Student: The target is a resolvase from Acinetobacter bereziniae, possibly just one domain, and the binder is a nanobody.

Target: MRAYAYFRTEEVSKEDFNYADYLKKYGYEIPKNRFIFEQVKVGTPLNFRQNLIILINYTLESGDLLIIDGIDSLGSDFKEIYSIVSVIFKKGIRLVCLEFSKKEIKGDIAKYIKFATL

Starting nanobody: QVQLVESGGGLVQAGDSLRVSCAGSGFDFDEYNMGWFRQAPGKEREFVASIRFTGSTSYADSVRGRFTISRDNAESMMYLQMNSLKPEDTAVYYCAAAEPGKLFLGSPEEYDYWGQGTQVTVSS

Backbone model:
């Protein structure tokens, strides 16, 4: 099983903060070349997130694990987020959202999105 | 009990830099999202910057490129480095912490705990 991490942030990686060490704390060992950063401001629409688009459409394969920190990493609003998560699951990609849980999301994603927005 | 204590505020001139700090205690600091908000007299509290427990950052448009948020989880500290300060940055700056499970960290309603604030005054 391959695992990738995707982070939407305005600043990429400082030497004294290590995303790999944080994820390893929760049992996820991910090679540095599988850390994908999207350096865009919060609320940037999905069609401007080239790294995410490439990751979902071309890099990830069925059975792969995608780790994100917050569900807003995947889009600018509920509709975009729901749409991309639906594509992720339809392609057989497994998802962990660290804001929700350190474990894989199973079942109805709408519950998780509604919980996060409320 | 959860405590957030801001420090480092003061009076500076336009164009100066200032660093404000937030000390967190009473919770597992490295599991919380952290944010800076500010409130000028007669205005609503507004978002300045946030840093997720993973280190991912977000900024308000008005401060992007001038302000830098950071955190030191080992010391339970969050910082806001404010460069190129303008009179419009004059406000009380508040530290805030949000439990996991939040969608958008730009809204003050998403934050569970708040500090008392530190005054930053920028004279022209």
């Amino acid at each position: 099983m391959r695992a990738y991490a995707y982070f939407r942030t305005e600043e990429v990686s400082k030497e004294d903060f290590n995303y790999a060490d944080y994820l390893k704390k929760y049992g996820y060992e991910i090679p540095k070349n599988r850390f994908i950063f999207e350096q865009v401001k919060v609320g940037t629409p999905l069609n401007f997130r080239q790294n995410l688009i490439i990751l979902i459409n071309y890099t990830l394969e069925s059975g792969d694990l995608l780790i994100i920190d917050g569900i807003d990493s995947l889009g600018s609003d509920f509709k975009e987020i729901y749409s991309i998560v639906s594509v992720i699951f339809k392609k057989g990609i497994r998802l962990v959202c660290l804001e929700f849980s350190k474990k894989e999301i199973k079942g109805d994603i709408a519950k998780y999105i509604k919980f996060a927005t409320l | 009990q959860v405590q957030l204590v801001e420090s480092g505020g003061g009076l500076v001139q336009a164009g100066d830099s200032l660093r404000v700090s937030c000390a967190g205690s009473g919770f597992d600091f490295d599991e919380y999202n952290m944010g800076w908000f500010r409130q000028a007299p007669g205005k609503e509290r507004e978002f300045v910057a946030s840093i997720r427990f993973t280190g991912s950052t977000s900024y308000a448009d008005s401060v992007r490129g001038r302000f830098t948020i950071s955190r030191d989880n080992a010391e339970s500290m969050m910082y806001l480095q404010m460069n190129s300060l303008k009179p419009e940055d004059t406000a009380v700056y508040y530290c805030a912490a949000a439990e996991p499970g939040k969608l958008f960290l730009g809204s003050p309603e998403e934050y569970d705990y708040w500090g008392q604030g530190t005054q930053v005054t920028v004279s022209s």

Where does it sit?

Tutor: Numbering each chain sequentially, the modelled site includes target aromatics F7, Y19 and Y22, the R8–E11 stretch, and acidic D69, D72 and E99. Structures and binding effects are all computed, with outcomes judged by a model's interface score rather than measured.

Student: What does the binder replacement F53→A do?

Tutor: It ranks better than the start and is kept. This CDR2 position still touches target Y22 but releases L98 and E99, while binder S56 gains a hydrogen bond to target Y19. The ring may have been too bulky.

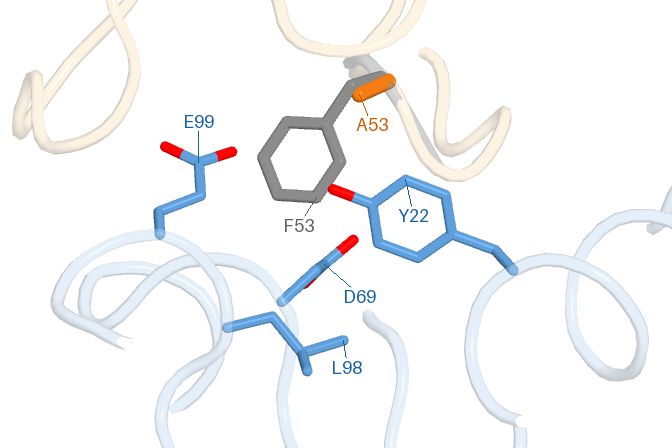
F53→A beside target Y22, L98 and E99, with old side chains gray, new ones orange and target residues blue. The close-ups each come from a single predicted structure, whose polar contacts are dashed; the text follows the consensus of the predictions, so the two can differ.

Student: And Y59→M with P100→S?

Tutor: The variant is inferior by the score to the best design so far. In CDR2, methionine keeps contact with target E10 but loses tyrosine's packing and hydrogen bond with E11. In CDR3, serine only grazes target E99, where proline packed.

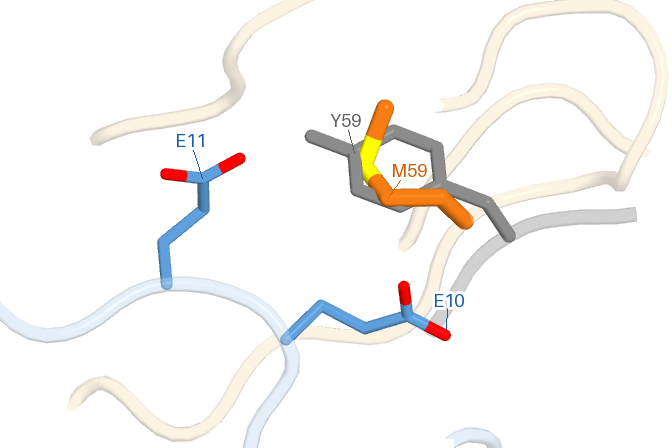
Y59→M beside target E10 and E11.

Student: A53→L with K102→R?

Tutor: This pair ranks better and is carried forward. Leucine reaches target E99 as well as Y22, perhaps filling space without a ring's bulk. CDR3's arginine, like the lysine, makes only glancing contacts. Their contributions can't be separated.

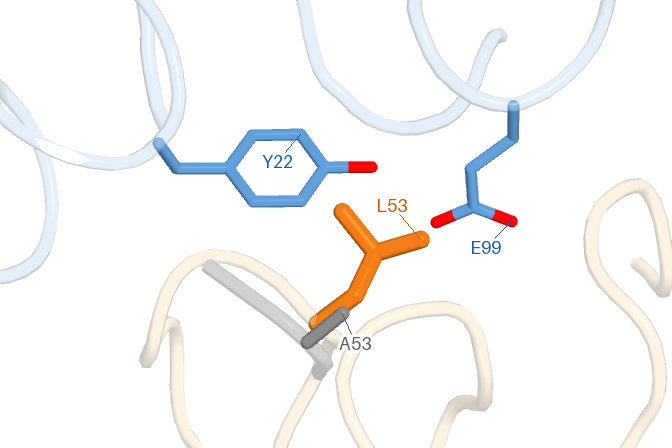
A53→L beside target Y22 and E99.

Student: T54→I with G106→I?

Tutor: The result is superior by the score, so both stay. In CDR2, I54 gives up threonine's hydrogen bond to target D69 but adds L23 to its packing against F7, Y19 and Y22, a patch that plausibly suits a nonpolar side chain. In CDR3, I106 meets target V42, where glycine had no stable contact.

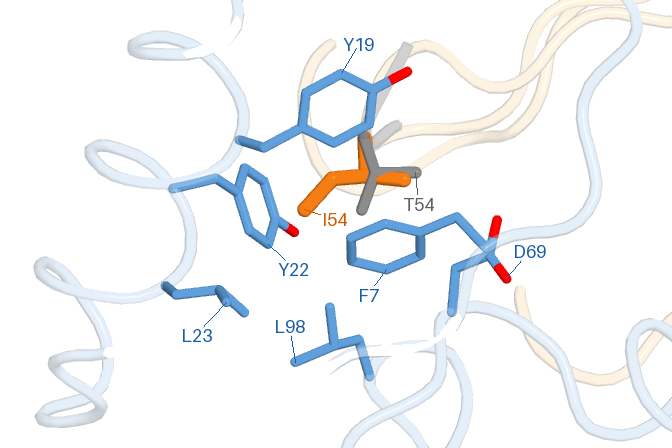
T54→I among target F7, Y19, Y22, L23 and D69.

Student: T57→R with F104→Y?

Tutor: That ranks worse than the best design so far. CDR2's arginine forms salt bridges with target E11 and E15 but loses some of threonine's hydrogen bonds along R8–E11. CDR3's tyrosine bonds to the target's G75–D77 backbone but leaves I81. The new polar contacts apparently don't repay those losses.

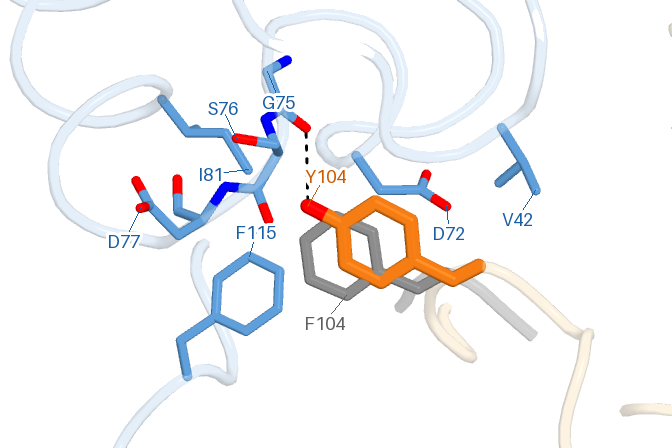
F104→Y near target D72, G75, S76, D77 and I81.

Student: R52→N with L53→K?

Tutor: It ranks far worse. CDR2's R52 formed salt bridges with target D69, D72 and E99; neutral asparagine offers only a hydrogen bond to D69. Lysine keeps target Y22 and bonds to L98's backbone but stops packing against E99. Losing the charge pairing is a likely cause.

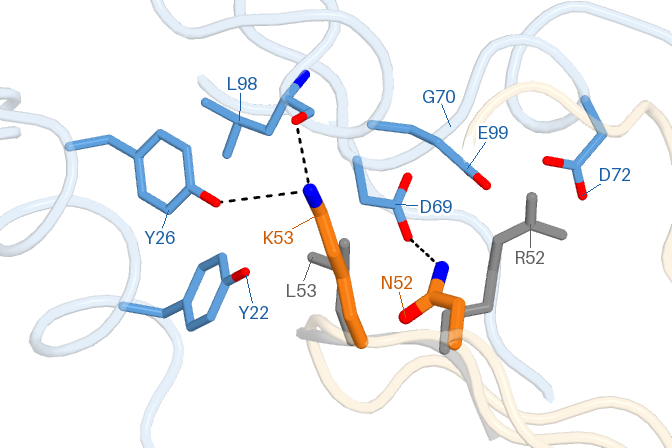
R52→N and L53→K near target Y22, D69, D72 and E99.

Student: E99→D with L103→F, in CDR3?

Tutor: By the score, it is inferior. The shorter aspartate loses glutamate's salt bridge to target K114, and binder G101 and R102 lose their bonds to that residue's backbone. Phenylalanine adds target I71 and F78 to leucine's contacts, seemingly without compensating.

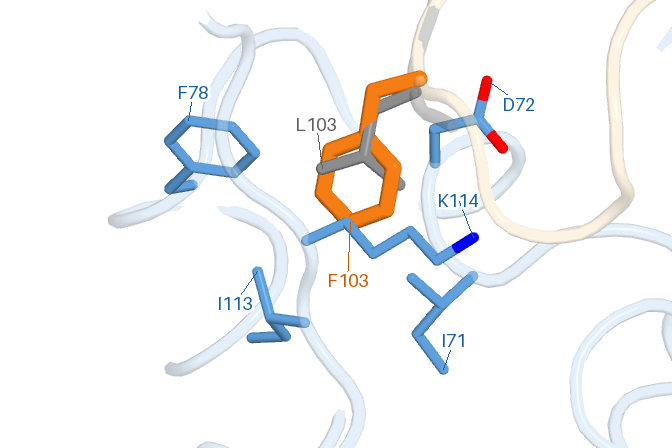
L103→F near target I71, D72, F78 and I113.

Student: E31→P with L103→G?

Tutor: This variant ranks far worse. In CDR1, proline can't reproduce glutamate's hydrogen bonds to target Y22 and Y26 or its salt bridge to target K102. Glycine, lacking a side chain, gives up leucine's packing against target D72 and I113. Either loss could matter.

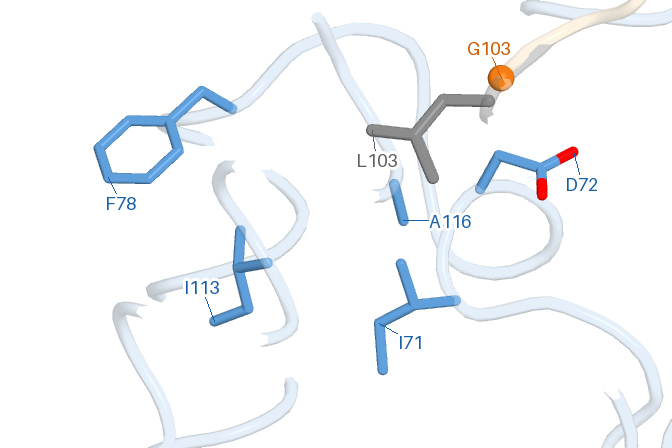
L103→G near target D72, I113 and A116.

Student: N33→H with P100→L?

Tutor: The ranking is worse. Histidine preserves CDR1's hydrogen bond to target E99, and both new residues pack there. However, binder D30 and E31 lose hydrogen bonds to target Y22, so the larger side chains may shift CDR1.

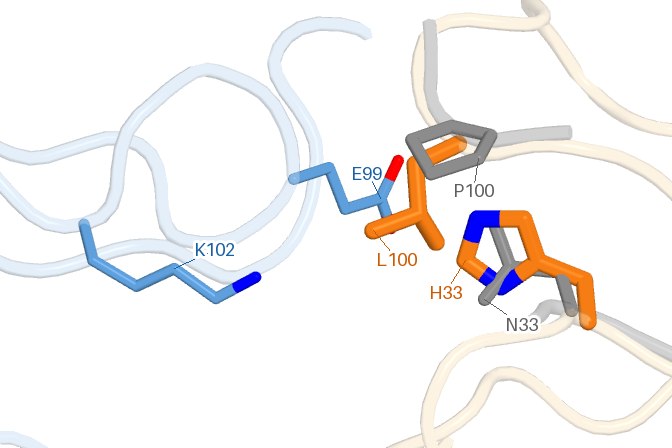
N33→H and P100→L near target E99 and K102.

Student: S58→V alone?

Tutor: It is far inferior by the score. Valine still touches target V42 but has no hydroxyl for serine's hydrogen bond to R8, and binder R52 loses its salt bridge to target D69. This CDR2 position seems to need a small polar group.

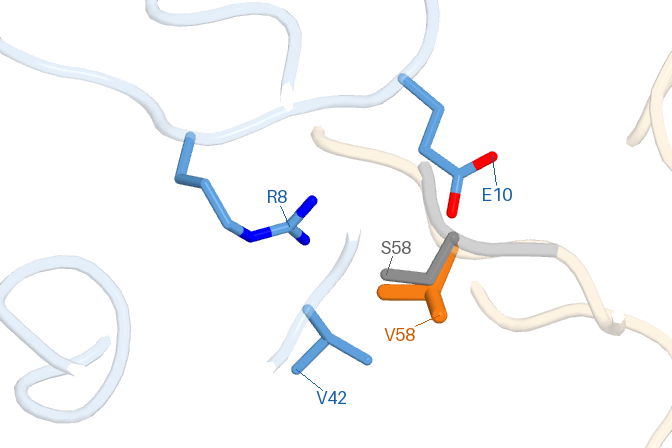
S58→V near target R8, E10 and V42.

Student: G101→R with L103→E?

Tutor: Together they rank worse. Arginine contacts target F100, but glycine's backbone bond to K114 disappears, as do the K114 contacts of binder E99 and R102. Glutamate leaves target I113 and sits against D72, where like charges may repel.

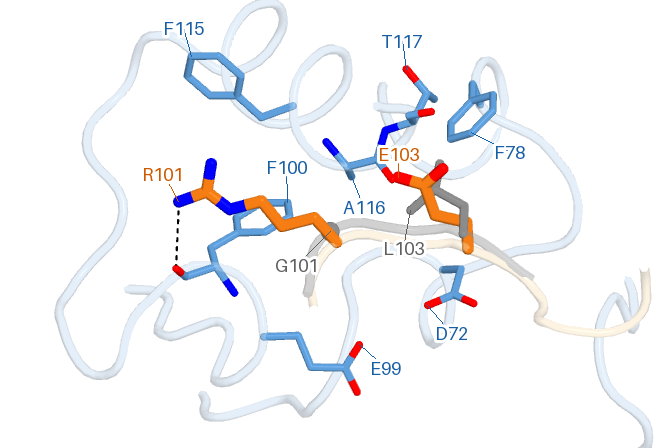
G101→R and L103→E near target D72, F78 and F100.

Student: F104→N alone?

Tutor: The variant ranks far worse. Phenylalanine packed against target D72, S76, D77 and I81, with a backbone bond to D72; the small, polar asparagine holds no lasting contact. Bonds to target K114 also vanish, suggesting that the ring anchors CDR3.

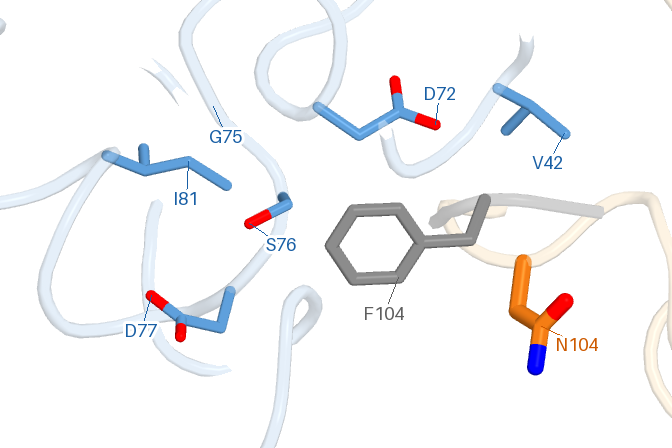
F104→N near target D72, S76, D77 and I81.

Student: And R52→Y together with F104→N?

Tutor: That is also far inferior by the score. Tyrosine packs against target D69, G70 and D72 and hydrogen-bonds to D72, but arginine's salt bridges are gone. N104 merely brushes target D72. Since F104→N is so costly alone, tyrosine's effect is unclear.

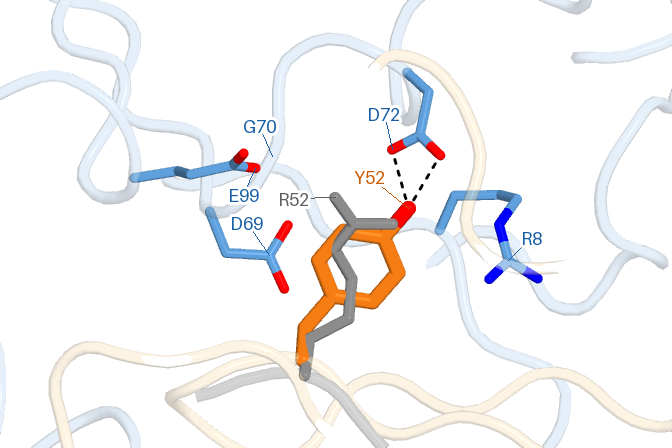
R52→Y near target D69, G70, D72 and E99.

Student: S58→K with Y59→D?

Tutor: It ranks far worse, and the model can't place it reliably, so its contacts are unknown. Serine bonded to target R8 and tyrosine to E11. In the old pose, lysine would approach positive R8 and aspartate negative E10 and E11, so repulsion is plausible.

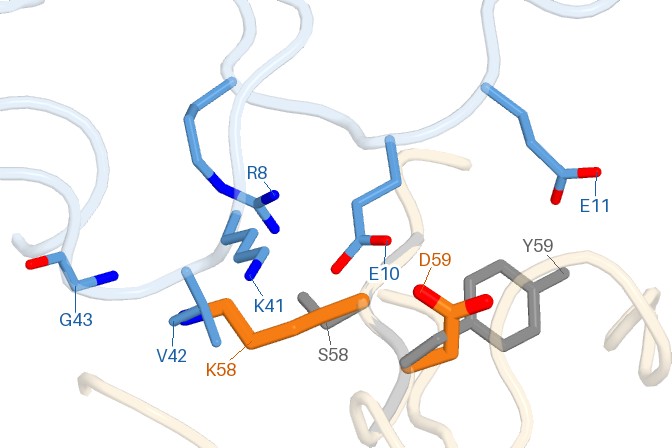
S58→K and Y59→D laid onto the earlier design's pose, near target R8, E10 and E11.

Student: I54→F with S56→T, in CDR2?

Tutor: The score makes this inferior. Phenylalanine gains target L98 but loses F7 and L23, perhaps fitting the patch less snugly. Threonine retains serine's hydrogen bond to target D69 and adds F7. Binder E31 also loses bonds to target Y22 and K102.

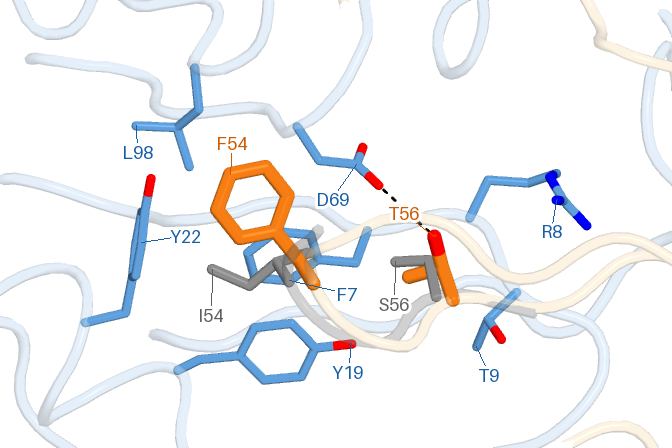
I54→F and S56→T near target F7, T9, Y19, Y22 and D69.

Student: R102→Y?

Tutor: It ranks about level and isn't adopted. Tyrosine still packs against target K114 but lacks arginine's hydrogen bonds to the K114 and F115 backbone. New contacts, including a salt bridge from binder D112 to target K114, may offset that.

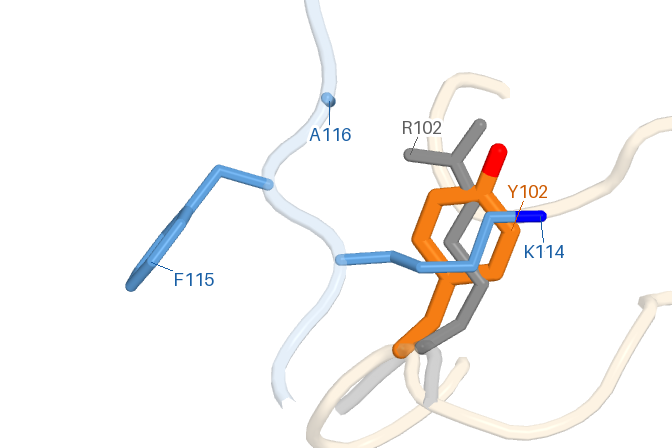
R102→Y near target K114, F115 and A116.

Student: N33→W with R52→H?

Tutor: This pair ranks far worse. Tryptophan trades the hydrogen bond to target E99 for packing against D72. Histidine bonds to the backbone of target D69 and G70, but, being shorter and mostly uncharged, replaces none of arginine's salt bridges.

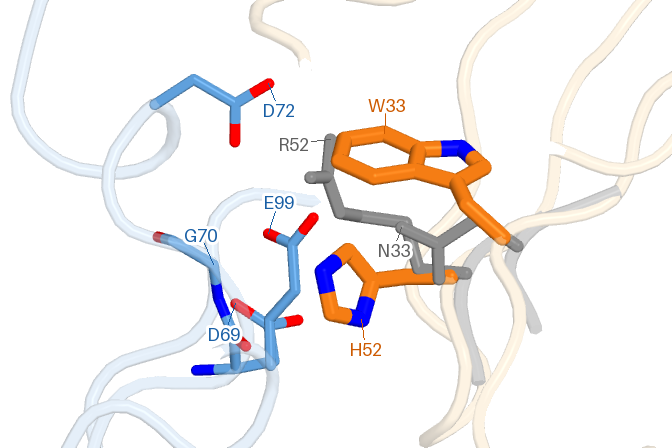
N33→W and R52→H near target D69, G70, D72 and E99.

Student: Which design is best overall?

Tutor: The one carrying F53→L, T54→I, K102→R and G106→I. It ranks far better than the start, with a confidently predicted interface.

Its sequence: QVQLVESGGGLVQAGDSLRVSCAGSGFDFDEYNMGWFRQAPGKEREFVASIRLIGSTSYADSVRGRFTISRDNAESMMYLQMNSLKPEDTAVYYCAAAEPGRLFLISPEEYDYWGQGTQVTVSS

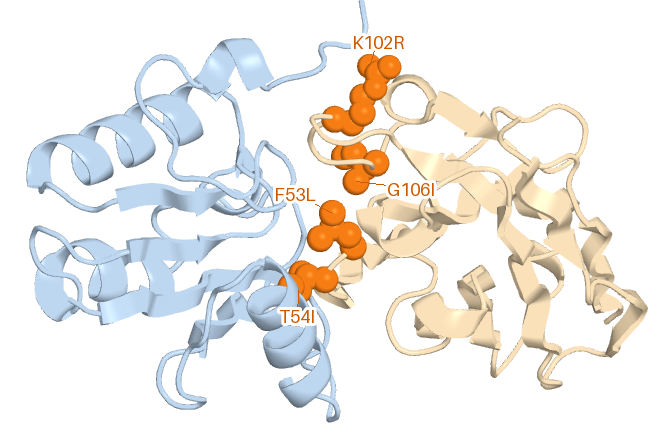
The final complex, with the target pale blue, the binder pale orange and side chains that differ from the start as orange spheres.

Student: So what does this target want from a binder?

Tutor: The predictions favor a hydrogen-bonding CDR2 along target R8–E11, using binder T57, S58 and Y59, and a positive R52 facing target D69, D72 and E99. They favor aliphatic side chains at binder 53 and 54 against the patch around target Y22. In CDR3, they favor F104's ring by target I81, nonpolar L103 and I106, and E99 and G101 holding target K114, while position 102 accepts arginine or tyrosine. In CDR1, they favor keeping E31 and N33 as polar partners.

Single replacements give the clearest warnings: avoid losing the hydroxyl at binder 58 or the ring at 104, and prefer something smaller than phenylalanine at 53. The other preferences rest mostly on paired replacements and are less certain, but they argue against removing R52's charge or placing like charges together.